# Side-chain changes in a minibinder against the immunity protein Imm1

Target, the Streptomyces immunity protein Imm1 (possibly a single domain): MFEIRVICDPADADRVTAALTTAFAIGDARRYPTRDGKRTRLYLAADHHPAPKDWPTPEQAYASAPSINSEIGWTACTLATAECFTELDREFYLRKAALLDRIALLDEPAGTDGDATDTAFAAAVYLLDIDQPGVICDPRAYVRQQYARLHDQ

Starting binder, 79 residues: QIDEDLIKFRLYFADFIDFFADIMKKRDDDAVKELREVLLELAEIFNNDDLTDEEMKEKARNLYKKIKKLMRKYKELNQ

Computed backbone of the complex, before any changes:
């Protein structure tokens, strides 16, 4: 949090304030004339814009996703061709978590299936443990965000 | 619509994937070879655009039974 102080022509005050509001979060803004009355003093309470968090809905995250069956096939094929004694890539765990999230979303409107939800949550937590993003967030929402970025080439 | 056998398969899928991933980190033997063949069969079924929904459901049901047997057979190997 910081304060911005500007001395400018009165005719520029609105344009300067608009430009600063684009660059920073502007709170309390005060204007006073200078002692000679020829210019304006601006006092702007400011902070950095918070980092935008794109938390897409499931519909947004999966709008262009391959079918659930196709993702099952990809997951199986990728695992079947992996070398023994190696770790699987991040993409594998991201797509697995997204797949399980999509399966859970199909079951949750029925209101009775906890196993699919638990499985999706566990896979999402595993991705968070890989990434260690340094934020506190819903693990399944994190999967949706990361999956959407995968398809934003 | 949702078929009960496909729902069971989807729920068991994560367990199978985790089971195989654990084994392949520790071994490269005939157990791993047999499990890879099942995974390739699974991939063939779910990637085949020519299967009807009924053909896919039948193949998935048979594969689910095979996966259950293999996981039980090799469970002691995954100490």
């Amino acid at each position: 949090m910081f304060e911005i102080r500007v001395i400018c022509d009165p005719a520029d005050a609105d344009r300067v304030t608009a430009a600063l509001t684009t660059a920073f979060a502007i709170g309390d803004a005060r204007r006073y004339p200078t002692r000679d009355g020829k210019r304006t003093r601006l006092y702007l309470a400011a902070d950095h814009h918070p980092a935008p968090k794109d938390w897409p809905t499931p519909e947004q995250a999966y709008a262009s996703a391959p079918s659930i069956n196709s993702e099952i096939g990809w997951t199986a094929c990728t695992l079947a061709t992996a070398e023994c004694f190696t770790e699987l890539d991040r993409e594998f765990y991201l797509r697995k978590a997204a797949l399980l999230d999509r399966i859970a979303l199909l079951d949750e409107p029925a209101g009775t299936d906890g196993d699919a939800t638990d499985t999706a949550f566990a896979a999402a937590v595993y991705l968070l443990d890989i990434d260690q993003p340094g934020v506190i967030c819903d693990p399944r929402a994190y999967v949706r965000q990361q999956y959407a970025r995968l398809h934003d080439q | 619509q949702i078929d009960e056998d496909l729902i069971k398969f989807r729920l068991y899928f994560a367990d199978f994937i985790d089971f195989f991933a654990d084994i392949m980190k520790k071994r490269d033997d005939d157990a791993v070879k047999e499990l890879r063949e099942v995974l390739l069969e699974l991939a063939e079924i779910f990637n085949n655009d020519d299967l009807t929904d009924e053909e896919m459901k039948e193949k998935a049901r048979n594969l689910y039974k095979k996966i259950k047997k293999l996981m039980r057979k090799y469970k002691e190997l995954n100490q």

The site was largely helical. The binder's first two helices lay against the target stretch from I68 to A80 and the loop that follows, with the first also reaching K96, L100 and I103. All structures and outcomes described here came from a prediction model, and real binding may differ.

Each variant was made from, and compared with, the working design, meaning the best one so far. Residues discussed are the binder's up to position 56 and the target's from 68 onward.

## R10M and D28Y

R10M with D28Y was strongly disfavored by the calculation. R10, in the first helix, had rested against target I68, I72 and I103, and the loop residue D28 against C84 and F85. The model could not place the variant reliably, so neither new side chain could be assessed. The starting design was retained.

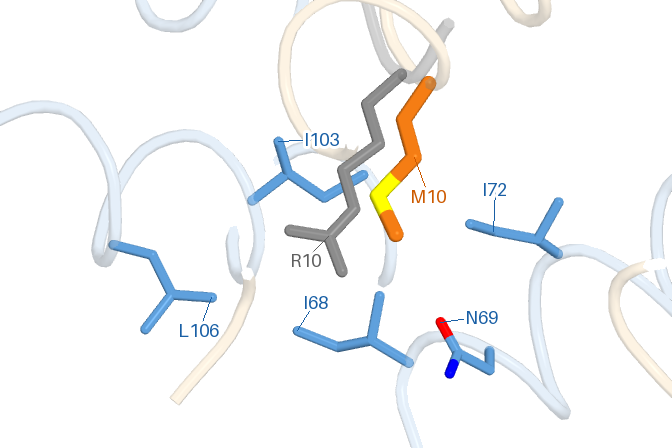
R10M near target I68, N69, I72 and I103, with the old side chain gray, the new one orange and target residues blue. In every panel, a dashed line is a polar contact in that particular model; the text follows the consensus of the predictions, so the two can differ.

## A43S and M56V

The variant carrying A43S and M56V was expected to be a stronger binder and became the working design. In the second helix, A43 had met target A76 and C77, whereas serine kept only C77. Position 56, in the third helix, merely grazed N69 with either side chain. The contacts did not explain the gain.

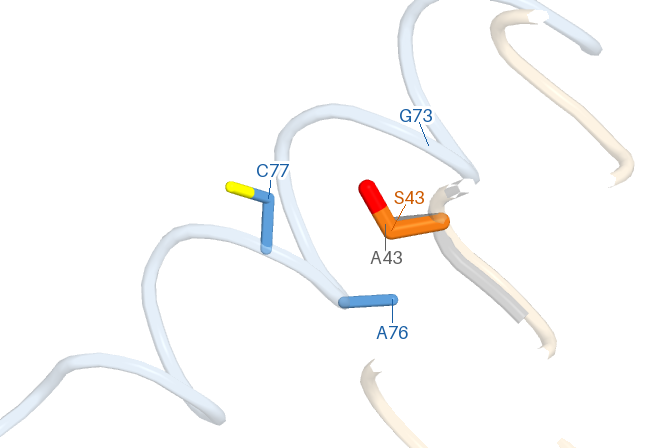
A43S beside target G73, A76 and C77.

## F20L and R27A

By the model, F20L with R27A was much less likely to bind, and both were discarded. F20 had lain against target L79, which the smaller leucine hardly reached. Loop position 27 stayed peripheral to C84 and F85, but binder M24 and D28 lost C84, and R36 lost its nonpolar contact with A80. This end of the interface may have loosened through either mutation.

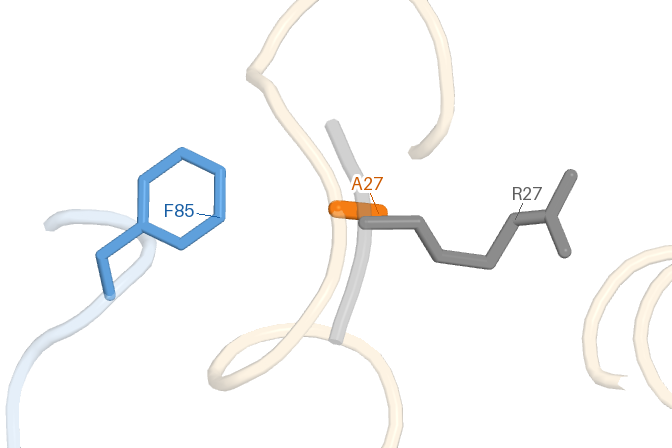
R27A near target F85.

## I2L and K26D

Combining I2L and K26D gave an expected weaker binder, which was not kept. Near the binder's N-terminus, I2 had only brushed target A110, while leucine settled against L106. Position 26 remained marginal to F85 despite its charge reversal. Binder S43 also gained a hydrogen bond to the G73 backbone, so the contacts offered no reason for the decline.

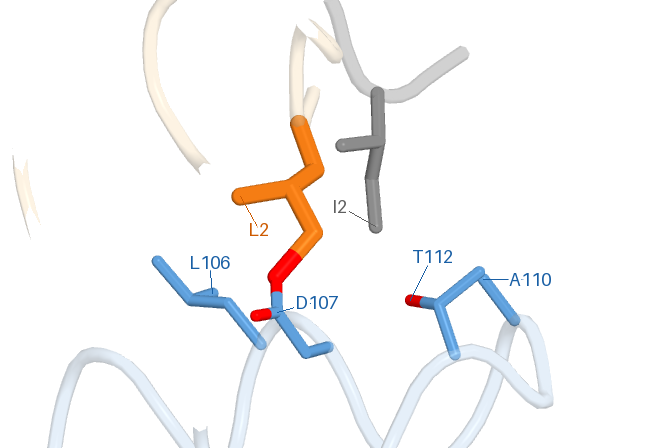
I2L near target L106, D107, A110 and T112.

## I2E and L39V

The calculation disfavored I2E with L39V, and the working design stood. Glutamate at position 2 made no lasting contact. In the second helix, L39 had spanned target A76, L79 and A80, but valine reached only the alanines. The shorter side chain plausibly left L79 less well covered, although its effect was not isolated.

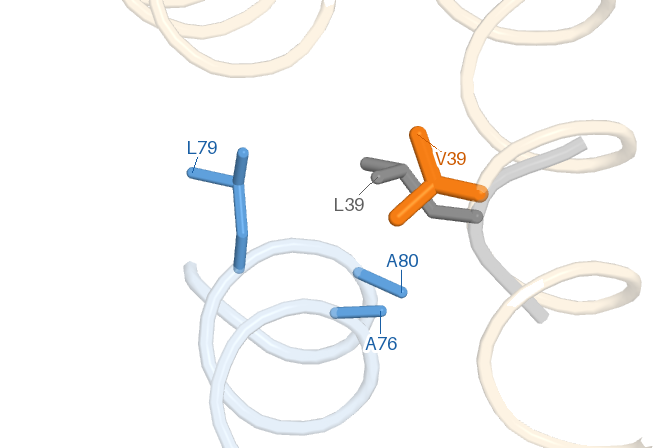
L39V against target A76, L79 and A80.

## R10Y and M24I

R10Y with M24I left predicted binding about the same and was not adopted. Tyrosine lay across target I68, I72 and I103, where arginine in the working design touched only I103. Late in the first helix, I24 gave up methionine's contact with A82 but kept C84 and the hydrogen bond to F85. That bond joins the two backbones, which may explain why it survived the exchange.

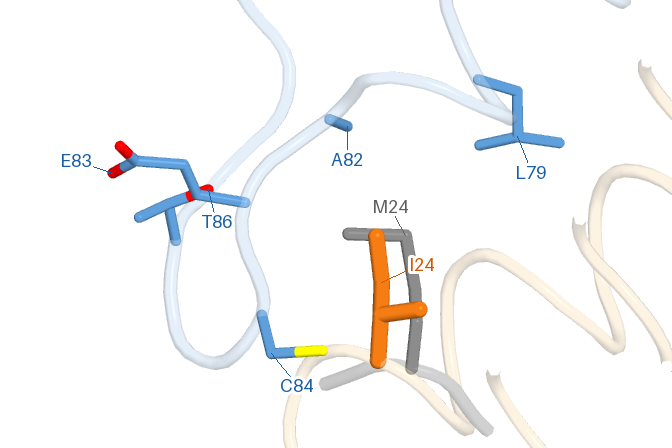
M24I near target A82, E83 and C84.

## F13P and F20M

The model made little distinction between the F13P and F20M variant and the working design, which stayed. F13 had contacted target I72 and T75, and proline kept only I72. Methionine at position 20 preserved the contact with L79, perhaps through its length and flexibility. Since proline usually disturbs a helix, the tolerance was notable and suggested that the F13 ring was dispensable.

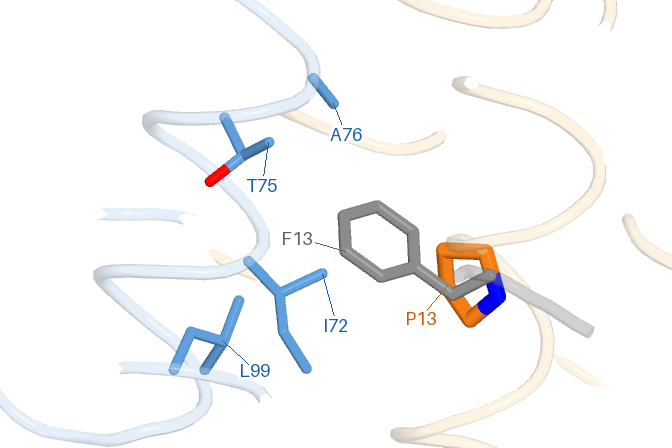
F13P near target I72, T75 and A76.

## R27A and R36K

R27A paired with R36K was expected to be a far weaker binder and was dropped. R36, in the second helix, had hydrogen-bonded to the backbone of target A80 and A82. Lysine, lacking arginine's broad guanidinium group, kept only the bond to A82. Binder F20 also lost L79, and D28 lost C84. Both R27A variants had now fared very poorly, hinting that R27 supported the binder's loop despite scarcely meeting the target.

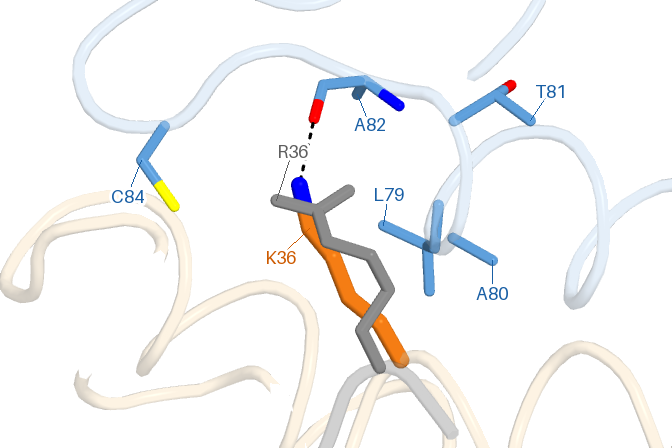
R36K near target A80, T81 and A82.

## A14M and N47K

A14M with N47K was favored by the calculation, and both were carried forward. In the first helix, A14 had touched only target L100, whereas methionine extended across K96, L99 and L100. Position 47 met G73 before and after. Other contacts shifted, with binder R10 leaving I103 for I68 and a hydrogen bond to N69. Better filling of the nonpolar surface by methionine was a likely explanation, though N47K may have contributed.

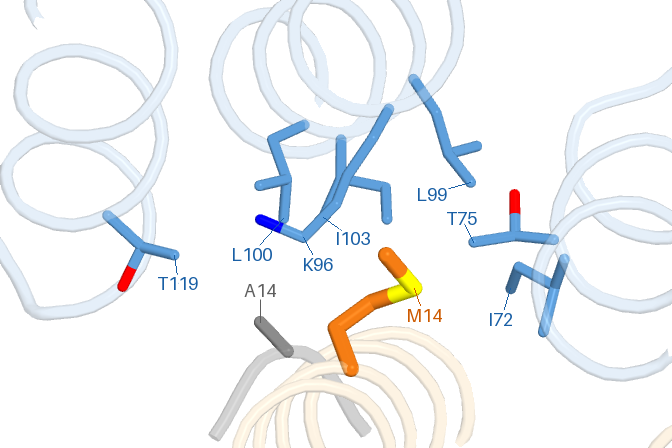
A14M among target K96, L99, L100 and neighboring residues.

## R10L and M14N

With R10L and M14N, the binder was less likely to bind, by the model, and neither was retained. L10 touched target I72 and I103 but gave up I68 and the hydrogen bond to N69. N14 hydrogen-bonded to K96 and met L100 and T119, but lost L99. A short polar amide probably suited this leucine-rich patch less well than methionine, though the lost N69 bond could also have mattered.

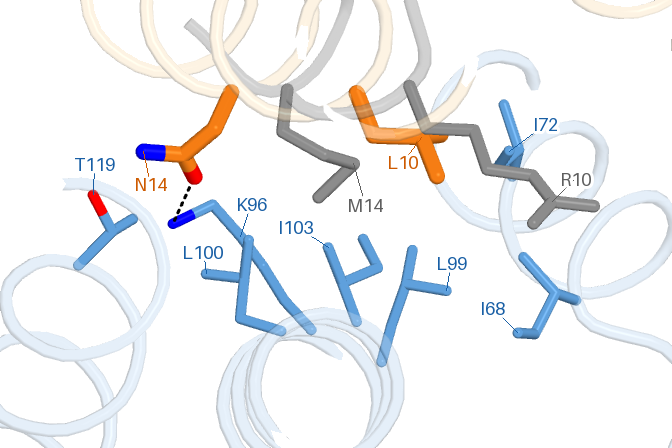
M14N and R10L near target I72, K96, L99, L100 and I103.

## A21V and D53N

Predicted binding was essentially unchanged by A21V with D53N, so the working design remained. In the first helix, valine added target L88 and F92 to alanine's contact with L79. In the third, asparagine lost the hydrogen bond that D53 had made to N69. The changes may have offset each other, or both may have mattered little.

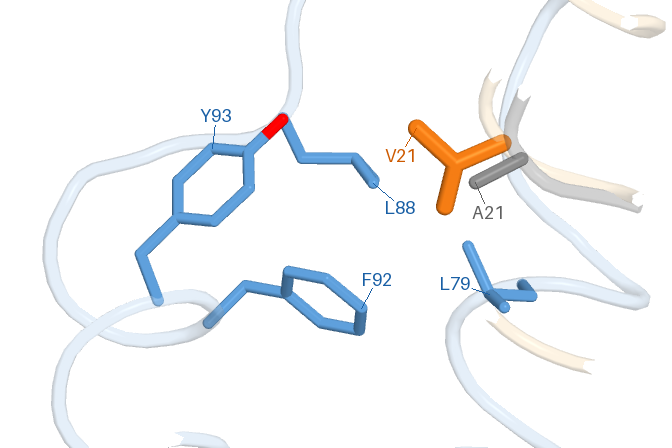
A21V near target L79, L88, F92 and Y93.

## D18K and F46I

D18K with F46I was heavily disfavored by the calculation and set aside. D18 had formed a salt bridge with target K96, and F46, in the second helix, had lain against N69 and I72. No dependable binding arrangement emerged for the variant. Repulsion between the two lysines and loss of the aromatic ring were both plausible causes, but could not be separated.

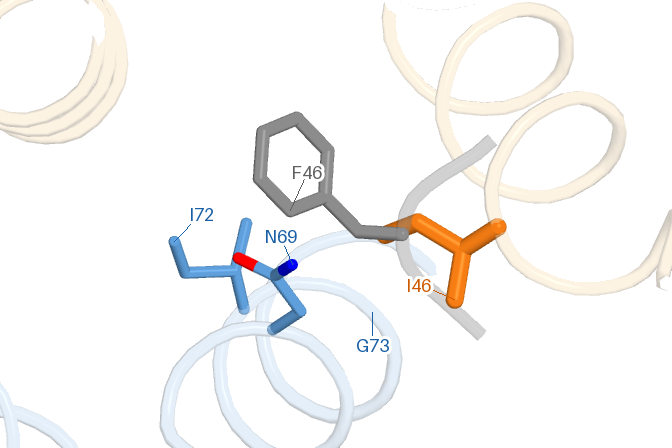
F46I near target N69, I72 and G73.

## V32A and R36K

An expected weaker binder resulted from V32A with R36K, and it was not kept. V32, early in the second helix, had grazed target C84, while alanine had no persistent contact. K36 still touched A80 but made neither of arginine's backbone hydrogen bonds. This second decline with R36K supported a preference for arginine, although lysine was never tested alone.

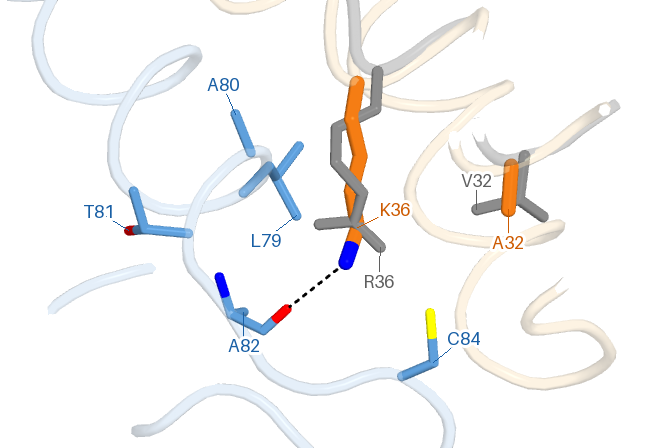
R36K and V32A near target A80, A82 and C84.

## I2Y and M14W

By the model, I2Y with M14W was less likely to bind, leaving the working design in place. Where I2 had skimmed target L106, tyrosine met L106, D107 and A110 and hydrogen-bonded to D107. W14 added T75 to methionine's partners, while binder I17 lost A76. The rigid indole may have crowded its neighbors, but the broader contacts gave no clear account of the decline.

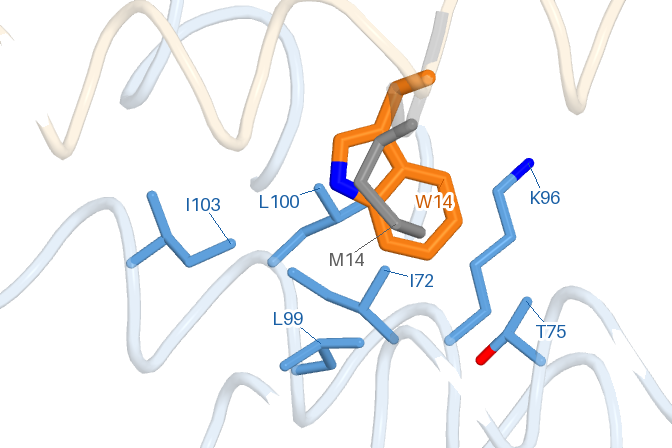
M14W among target T75, K96, L99 and L100.

## I2D and D18S

The calculation was roughly indifferent to I2D with D18S, and neither was adopted. Aspartate at position 2 lost isoleucine's faint contact with target L106. S18 replaced the salt bridge to K96 with a hydrogen bond. A negative charge therefore seemed unnecessary at position 18, where a neutral acceptor could also partner the lysine.

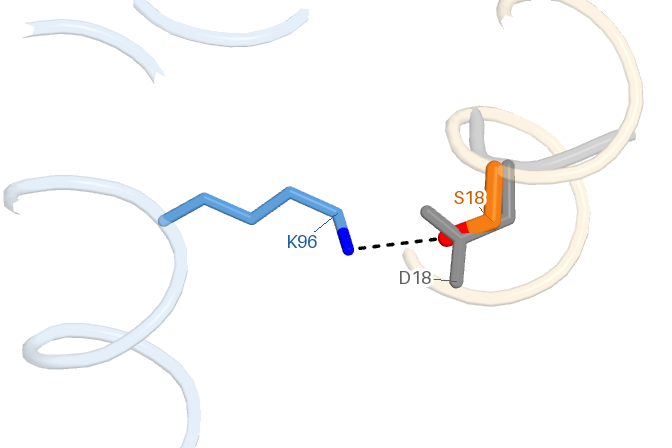
D18S beside target K96.

## F20I and V32Y

F20I together with V32Y was expected to bind far more weakly, and the pair was discarded. I20 still touched target L79. Y32 reached much further than valine, contacting C84 and hydrogen-bonding to the backbone of L79, A80 and A82. Binder D28, however, lost both C84 and F85. The tyrosine may have displaced the binder's loop, or the branched isoleucine may have fitted poorly.

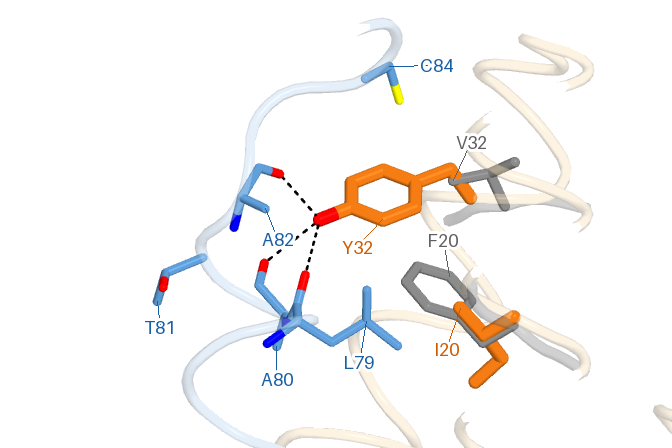
V32Y and F20I near target L79, A80, A82 and C84.

## R10Q and A21E

R10Q with A21E was more likely to bind, by the model, and became the working design. Glutamine kept arginine's hydrogen bond to target N69 and its contact with I72, while releasing I68. E21 retained alanine's contact with L79, added a hydrogen bond and side-chain contact with Y93, and formed a salt bridge with K96. These polar partnerships plausibly drove the gain, although removing arginine's charge may also have helped.

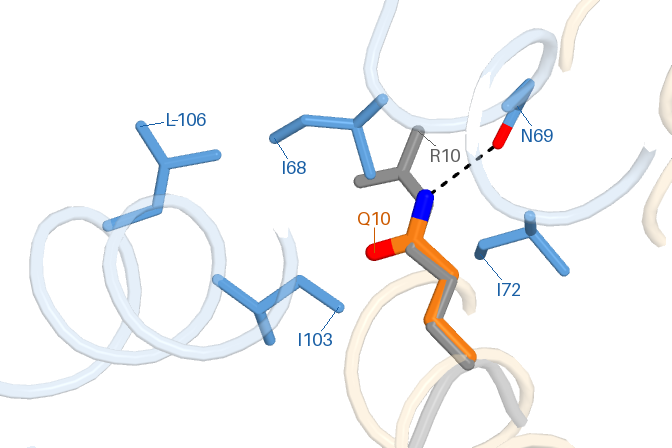
R10Q near target I68, N69 and I72.

## The resulting design

The best design carried R10Q, A14M, A21E, A43S, N47K and M56V. It was strongly favored over the start by the calculation, and its interface was predicted with confidence.

Final sequence: QIDEDLIKFQLYFMDFIDFFEDIMKKRDDDAVKELREVLLELSEIFKNDDLTDEEVKEKARNLYKKIKKLMRKYKELNQ

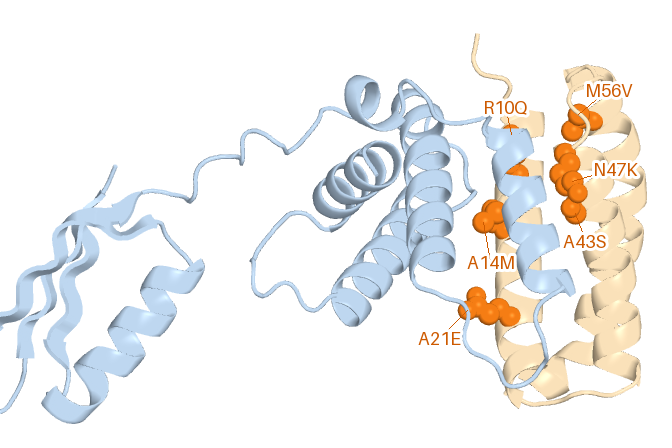
The final complex, with the target pale blue, the binder pale orange and side chains that differ from the start as orange spheres.

## What the predictions favored at this site

The predictions favored a nonpolar core with well-placed polar partners. Because mutations came in pairs, each individual preference remained an inference.

On the binder's first helix, flexible methionine at position 14 suited target L99 and L100, while variants with asparagine or tryptophan fared worse. Target K96 was best served by glutamate at 21, which also engaged Y93, and by aspartate or serine at 18. Glutamine at 10 supplied a hydrogen bond to N69, though tyrosine was tolerated there. Target L79 was best covered by phenylalanine or methionine at 20 and leucine at 39.

On the second helix, the favored design placed a small residue at 43 against target G73, A76 and C77, phenylalanine at 46 against I72, and arginine at 36 to bond with the backbone of A80 and A82. Binder M24 and D28 held the target loop at C84 and F85, and every variant in which D28 was replaced or lost C84 was strongly disfavored.

The predictions thus argued against disturbing the binder's loop at R27 and D28 or the nearby V32, replacing R36 with lysine, using leucine or isoleucine at 20, or facing K96 with a positive charge. Extra contacts from position 2 brought no predicted benefit.